Scientist: A phenylalanine on one helix of p18, from Myxoctovirus, lies among several aromatic side chains of our starting nanobody.

The target sequence is: MTCIGIHVTASGMRTATKALRLDASEVQRVANLRWAKGRGLADFTGPVEDYLLKSARLFHTTPRLHGRQVWWFGPSKCGSMALVYVELLSRPLWERHLAELAAAQS

The starting nanobody is: EVQLVESGGGLVQPGGSLRLSCVGSGRFFEAFDVGWYRQAPGQEPEFLARITPDGNTNYADSVKGRFTISRDLAKSTVYLQMDYLKPEDTAVYYCNARNDYMNYEAWGQGTQVTVSS

Modelled complex:
Amino acid sequence: MTCIGIHVTASGMRTATKALRLDASEVQRVANLRWAKGRGLADFTGPVEDYLLKSARLFHTTPRLHGRQVWWFGPSKCGSMALVYVELLSRPLWERHLAELAAAQS
Amino acid sequence: EVQLVESGGGLVQPGGSLRLSCVGSGRFFEAFDVGWYRQAPGQEPEFLARITPDGNTNYADSVKGRFTISRDLAKSTVYLQMDYLKPEDTAVYYCNARNDYMNYEAWGQGTQVTVSS
């Protein structure tokens, strides 16, 4: 079994196509991109960080973010990562994050 | 946390039918495999059926053809339809949610099914 790139699980595929309306043919490429380039826990503070940490600790998963998209990864048996879940941050939580960034800029 | 609540158990006559429900709550529930197990007093737990997030099902040979597992993702509910019930189906029935990539498993409290005339 090859361990090159992200293993897209059935739940990862389903939630990516459902939450983001991605074509199934694109999920593998995007999952690889989000793992490599997505923002991690260190890029967030406050309520977004709290939200991400709770799930990361409870489910032993690692989030990678692109805008409001949260791509959740778990370890796989072959030492790579597996995409297990994709969601969008709620608008209230995301708007709070944007407000905090704007305040920090001023 | 994932929480599971079973319902639909009860007393039924041999040959009858019963539908069990497992209502799940908590984050990522739709990403879990959900299964049904049963345990009678003094017996080892027995796997019955499992359904994946994408709807694939597996059944134990002992119940294949009599039991049907199904899933309503919109209601966060997994069902076990049990037909042609026999006295040996008497047990406590448990719902289980598992995702090995999340290293996570949760169990419900169980619902009693009694098949007796």

That phenylalanine is target F59, numbering sequentially along each chain, including the nanobody. What surrounds it?

Colleague: The target's Y51, S55 and L58 share its helix, strands supply W72, V84, Y85 and E87, and another helix carries S11 and R14. All the structures and outcomes here come from computer prediction, with nothing measured in an assay.

Scientist: Each variant builds on the current lead, initially the starting design. What does F32G in the binder's CDR1 do?

Colleague: Predicted binding is much weaker. F32 rests against target F59, and with glycine there the model finds no reliable arrangement of the complex. Removing the ring probably costs hydrophobic contact and may also loosen CDR1.

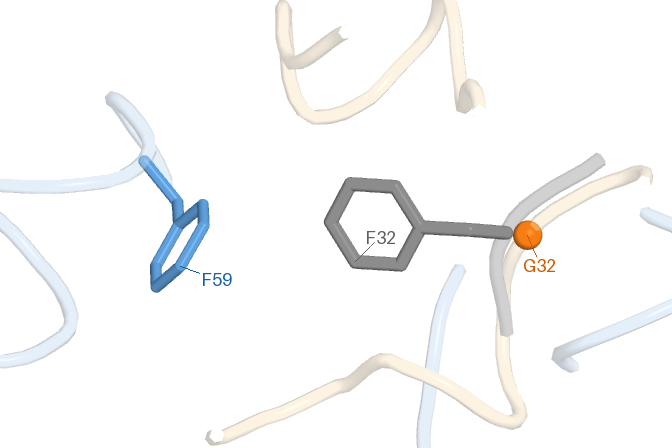
F32G beside target F59, with the old side chain in gray, the new one in orange and target residues in blue. Here and below, any dashes link polar atoms that lie close in one sampled model; the text follows the consensus of the predictions, so the two can differ.

Scientist: What about N56S in CDR2, with D100E and N103R in CDR3?

Colleague: Predicted binding is stronger, and this becomes the current lead. The longer E100 reaches target K77 for a salt bridge that D100 lacks. R103 lies against target H60, as the asparagine does, and neither residue at 56 makes a lasting contact. Binder E1 loses touch with target L58. The bridge is a possible contributor, but these changes arrive together.

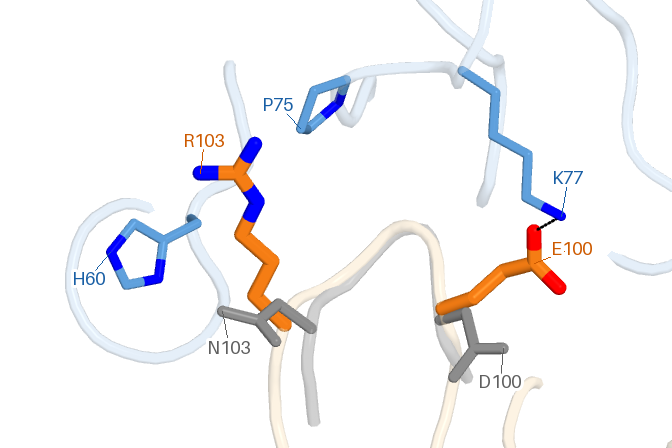
N103R and D100E with target H60, P75 and K77.

Scientist: And E100Y at that CDR3 position?

Colleague: Predicted binding is about the same, so E100 stays. Tyrosine only grazes target K77 and cannot form the salt bridge, which suggests that this charge pair is dispensable.

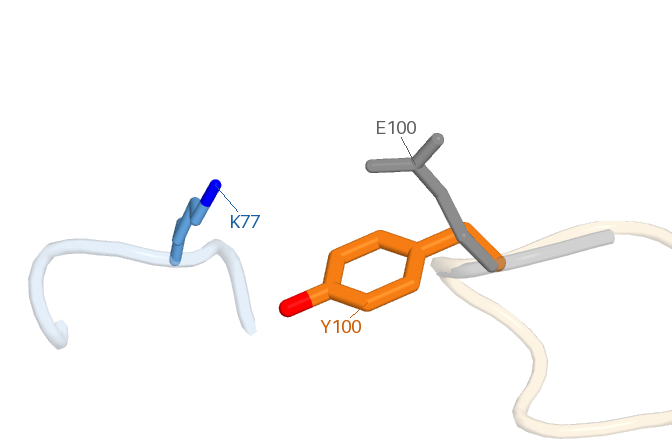
E100Y near target K77.

Scientist: How does Y101F, next door, fare?

Colleague: It leaves predicted binding essentially unchanged and is not kept. Losing the hydroxyl removes a hydrogen bond to target H7, but the ring still fits against H7, T9, S76, A82 and V84. Binder E1 also regains target L58. The ring appears to matter more than its hydroxyl.

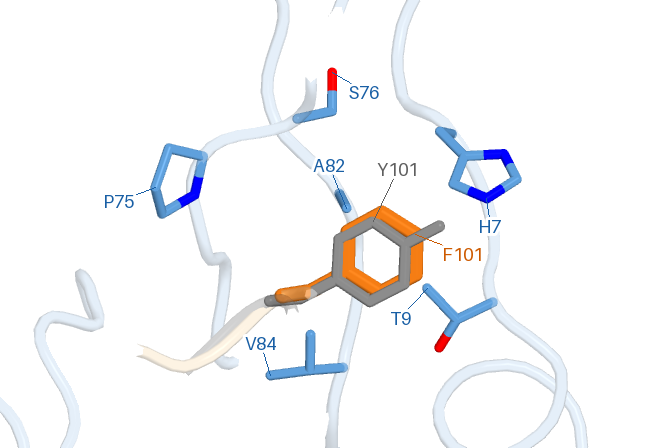
Y101F among target H7, T9, P75, S76, A82 and V84.

Scientist: What happens with R27N and A31K in CDR1?

Colleague: Predicted binding is far weaker, and the model cannot place the binder with confidence. In the current lead, R27 hydrogen-bonds to target Y51 and S55 and pairs with E87. Asparagine lacks both its reach and its charge. Lysine may also crowd the spot where A31 skims target S11, V84 and Y85. Either change could be responsible.

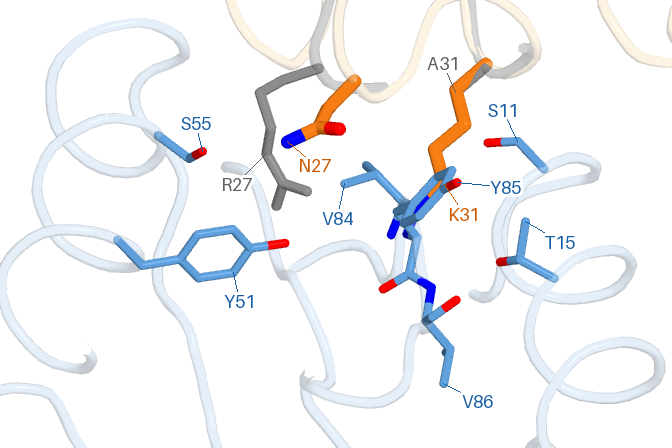
R27N and A31K overlaid on the earlier pose, with target S11, T15, Y51, S55, V84, Y85 and V86.

Scientist: Suppose we combine A31G and Y101F with D54L in CDR2.

Colleague: Predicted binding holds level, and the current lead stays. The backbone of G31 hydrogen-bonds to target S11. L54 covers target A10, M13 and R14, where aspartate only brushes A10, and F101 again keeps the packing without the H7 bond. Binder P53 and M102 gain contacts too, so a longer list of contacts need not mean a better prediction.

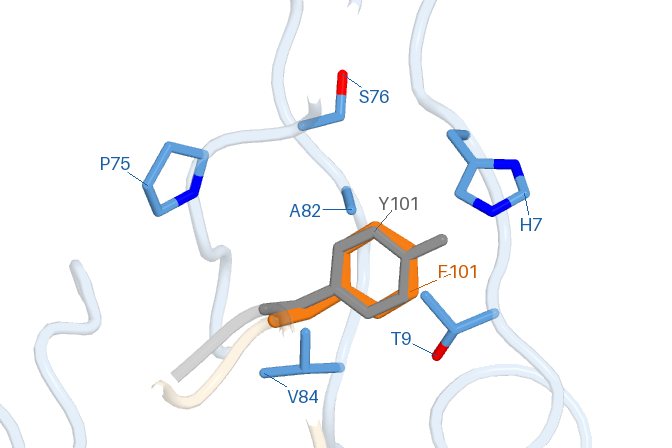
Y101F in this combination, with target H7, T9, P75, S76, A82 and V84.

Scientist: And D54I alone?

Colleague: Predicted binding is again about the same, so D54 remains. Isoleucine sits more fully against target A10 than aspartate does, but extra hydrophobic contact here seems to add little.

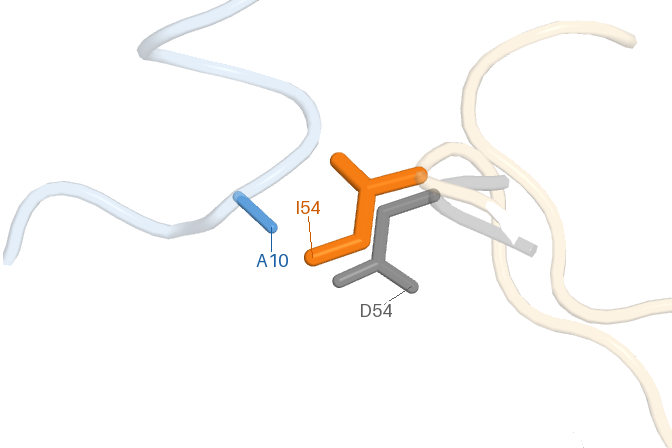
D54I beside target A10.

Scientist: What about R27Y in CDR1 with Y104L in CDR3?

Colleague: The pair makes predicted binding much weaker, with no dependable docking. Tyrosine cannot reproduce R27's salt bridge to target E87, and leucine removes the ring that Y104 lays against target L58 and F59. Both changes disturb contacts with the same helix, and I cannot separate their effects.

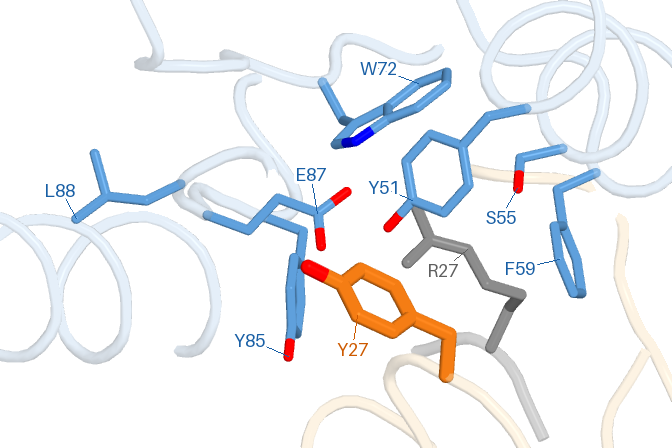
R27Y overlaid on the earlier pose, with target Y51, S55, F59, W72, Y85, E87 and L88.

Scientist: How do A31Y and Y101W do together?

Colleague: Predicted binding is far weaker, and the binder's placement becomes uncertain. Tyrosine adds bulk where A31 lies close to target S11, V84 and Y85. Tryptophan enlarges the ring fitted between target H7, T9 and V84. Crowding at either place is plausible.

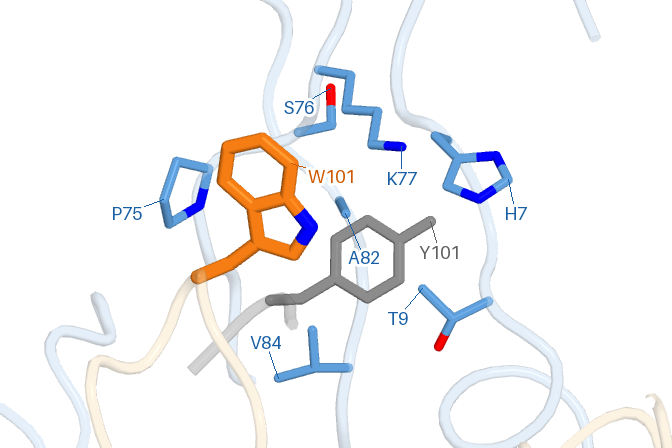
Y101W with target H7, T9, P75, S76, K77, A82 and V84.

Scientist: Take Y101G, M102L and R103Q, all in CDR3.

Colleague: Here predicted binding is weaker. Glycine gives up the tyrosine's whole patch and scarcely reaches target P75. L102 keeps methionine's contact with target F59 but loses V84, while Q103 adds a hydrogen bond to target H60. I suspect the missing ring, although this variant does not isolate it.

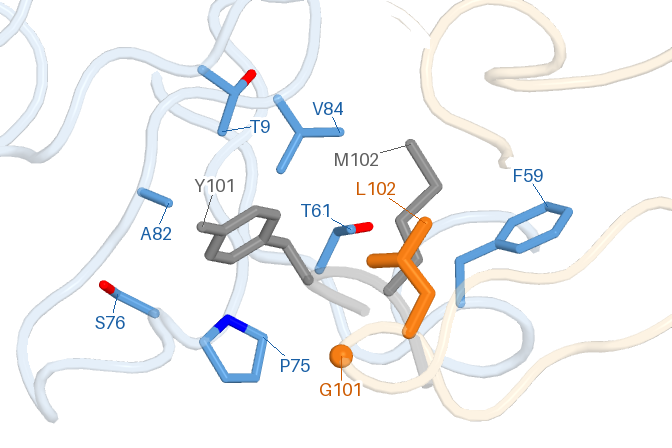
Y101G and M102L with target T9, F59, T61, P75, S76, A82 and V84.

Scientist: What does N99S, earlier in CDR3, do?

Colleague: It gives stronger predicted binding and becomes the current lead. N99 only grazes target S11, and serine has no consistent target contact, while binder M102 now reaches target T61. The smaller residue may let the loop settle differently, but its own contacts do not explain the gain.

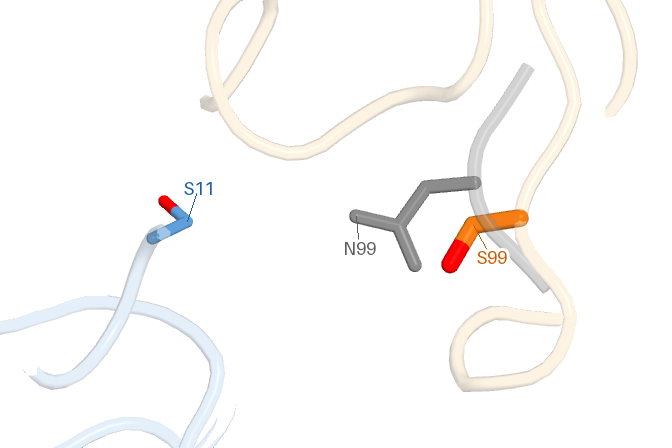
N99S near target S11.

Scientist: And F28K, D54G and Y101M, across the CDRs?

Colleague: Predicted binding is much weaker, and no convincing complex emerges. F28 nestles among target S55, F59, W72 and Y85, a largely aromatic surface that should suit a charged lysine poorly. Methionine also takes away the ring at 101, and glycine may loosen CDR2, although D54 hardly meets the target. The blame could be shared.

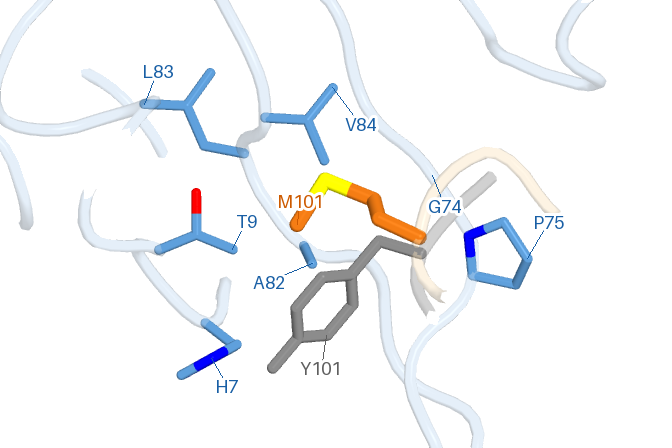
Y101M overlaid on the earlier pose, with target H7, T9, G74, P75, A82, L83 and V84.

Scientist: What if R103E reverses that CDR3 charge?

Colleague: Predicted binding barely moves, so R103 stays. Both residues lie against target H60 and make a backbone-to-backbone hydrogen bond with F59. Glutamate adds a hydrogen bond to H60. A positive charge seems unnecessary here.

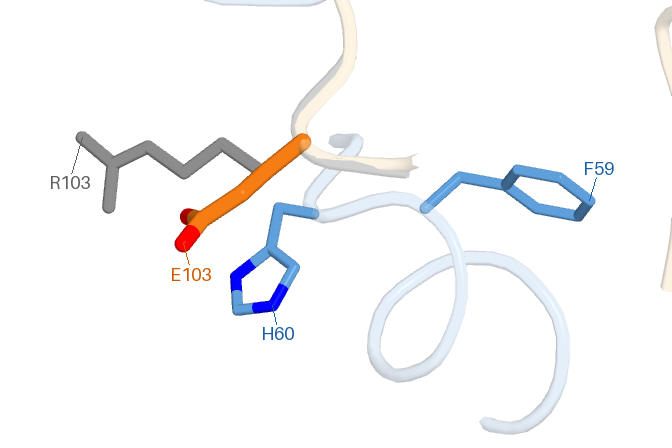
R103E beside target F59 and H60.

Scientist: How about F32L with R103Y?

Colleague: That combination has weaker predicted binding. Leucine fails to keep F32's contact with target F59. Y103 retains the backbone bond to F59, adds one to H60 and lies against H60 and P75. The lost contact at 32 fits the glycine result, but the tyrosine could also carry a cost.

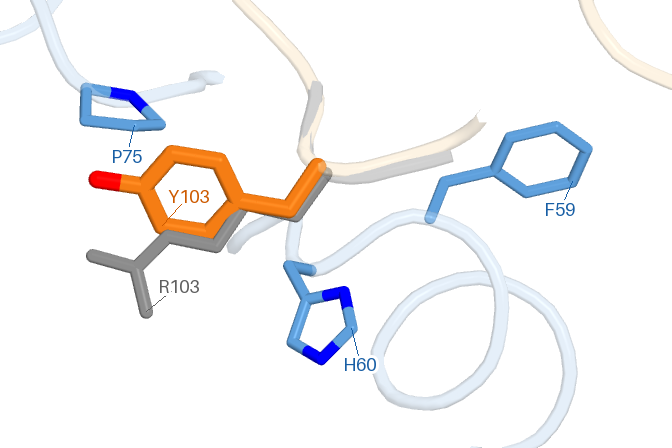
R103Y with target F59, H60 and P75.

Scientist: What comes of P53R in CDR2, with R103H and Y104F?

Colleague: Predicted binding is far weaker, with no trustworthy pose to inspect. P53 lightly touches target S11, and arginine would bring bulk and positive charge near target R14. Histidine alters the side chain against target H60, and F104 drops the hydroxyl from the ring on L58 and F59. Repulsion near R14 is only one candidate explanation.

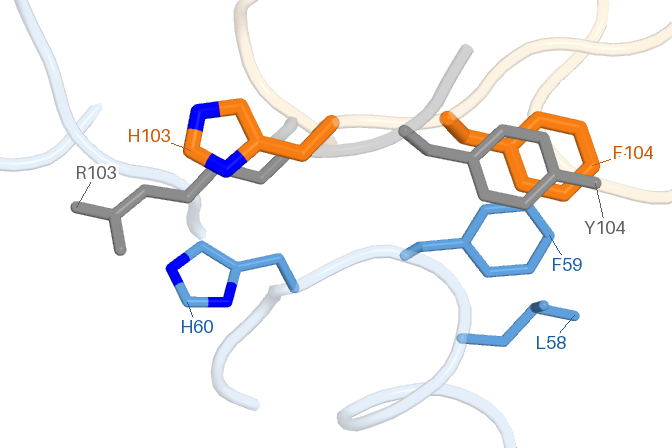
R103H and Y104F with target L58, F59 and H60.

Scientist: And P53Y with M102Y?

Colleague: Again predicted binding is much weaker, and the docking is unresolved. One large ring replaces the compact proline near target S11. Another replaces the flexible methionine that fits against target F59 and T61. Either site may lack room for it.

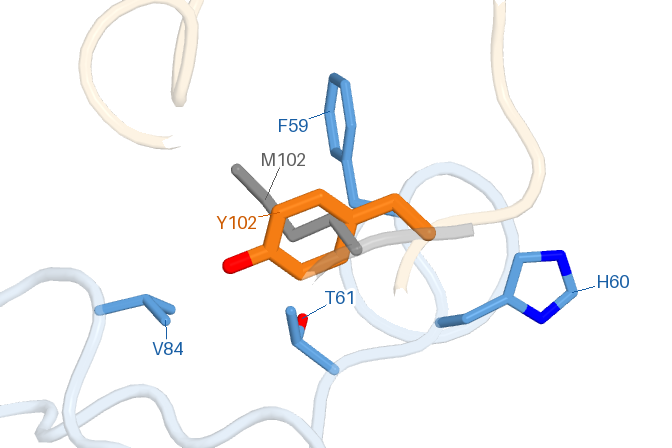
M102Y with target F59, H60, T61 and V84.

Scientist: What about P53D with R103S?

Colleague: Predicted binding is stronger, making this the current lead. D53 sits against target S11 and hydrogen-bonds to its backbone, while its own backbone bonds to R14. Binder E30 also gains a backbone bond to R14. S103 keeps the F59 backbone bond and adds a hydrogen bond to target H60. A small acidic residue plausibly suits the neighborhood of R14, but neither change is tested alone.

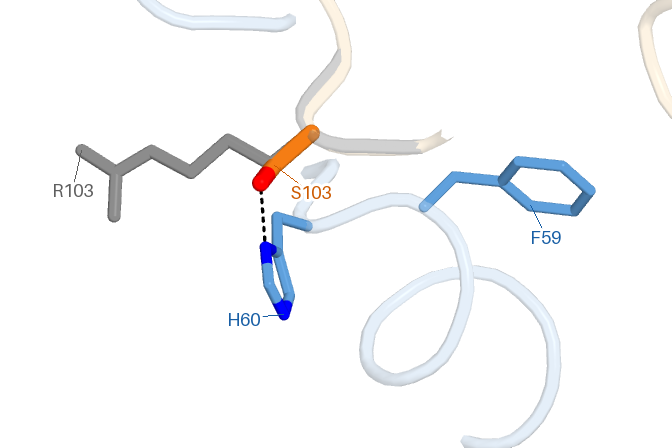
R103S beside target F59 and H60.

Scientist: How does A31Q with S103Y compare?

Colleague: It makes predicted binding weaker. Q31 presses on target S11 and V84, which alanine only skims, and binder D53 loses its packing against S11. Y103 still touches target H60 but lacks serine's hydrogen bonds to F59 and H60. Larger side chains may be displacing useful contacts at either site.

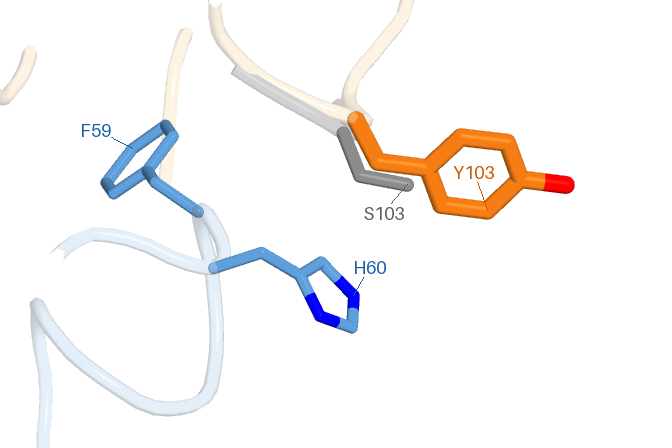
S103Y beside target F59 and H60.

Scientist: And R27K, E30T and F32W, all in CDR1?

Colleague: Predicted binding is much weaker. K27 keeps the salt bridge to target E87 and the hydrogen bond to Y51, but loses the bond to S55. T30 retains the backbone bond to target R14 while giving up glutamate's salt bridge to it and contact with Y85. W32 still meets target F59. The lost polar contacts may matter, as may tryptophan's bulk.

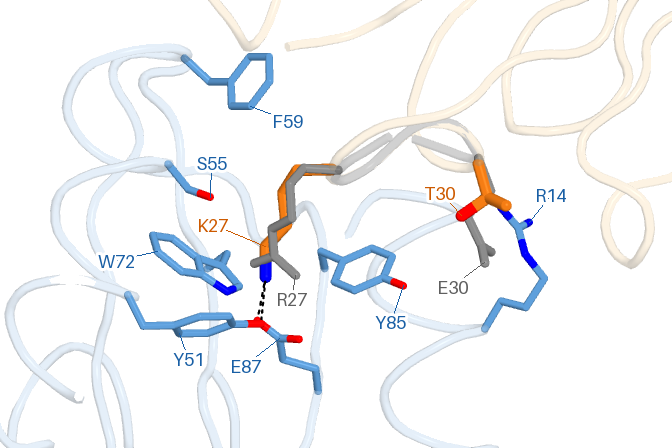
R27K and E30T with target R14, Y51, S55, F59, W72, Y85 and E87.

Scientist: Which design comes out best overall?

Colleague: The one carrying P53D, N56S, N99S, D100E and serine in place of N103. Its predicted binding is much stronger than the starting design's, and its interface is modelled with confidence.

Its sequence is: EVQLVESGGGLVQPGGSLRLSCVGSGRFFEAFDVGWYRQAPGQEPEFLARITDDGSTNYADSVKGRFTISRDLAKSTVYLQMDYLKPEDTAVYYCNARSEYMSYEAWGQGTQVTVSS

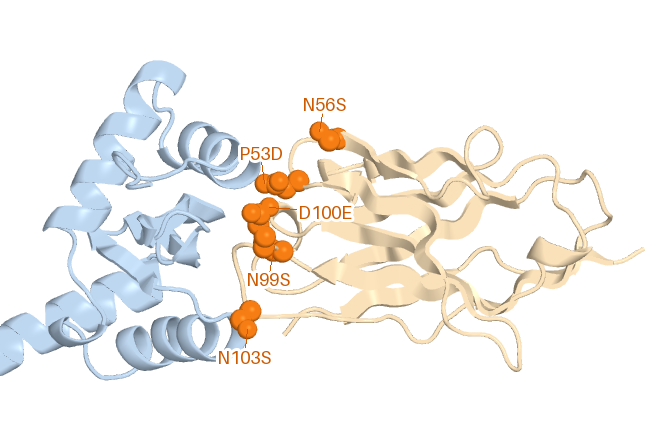
The final complex, with the target in pale blue, the binder in pale orange and side chains that differ from the start as orange spheres.

Scientist: So what does this target want from a binder?

Colleague: The predictions favor aromatic cover around target F59 from binder F28, F32 and Y104, plus tyrosine or phenylalanine at 101 against target H7, T9 and V84. They favor keeping R27 for target Y51, S55 and E87, and E30 for target R14. The best design also has aspartate at 53 near target S11, serine at 99, methionine at 102 and serine at 103 beside target H60. Binder positions 54 and 100 look tolerant.

The predictions argue against stripping the rings from 28, 32, 101 or 104, replacing R27, or adding bulk at 31, 53 or 102. Most of those warnings come from combined changes, so they are less certain than the case for keeping F32.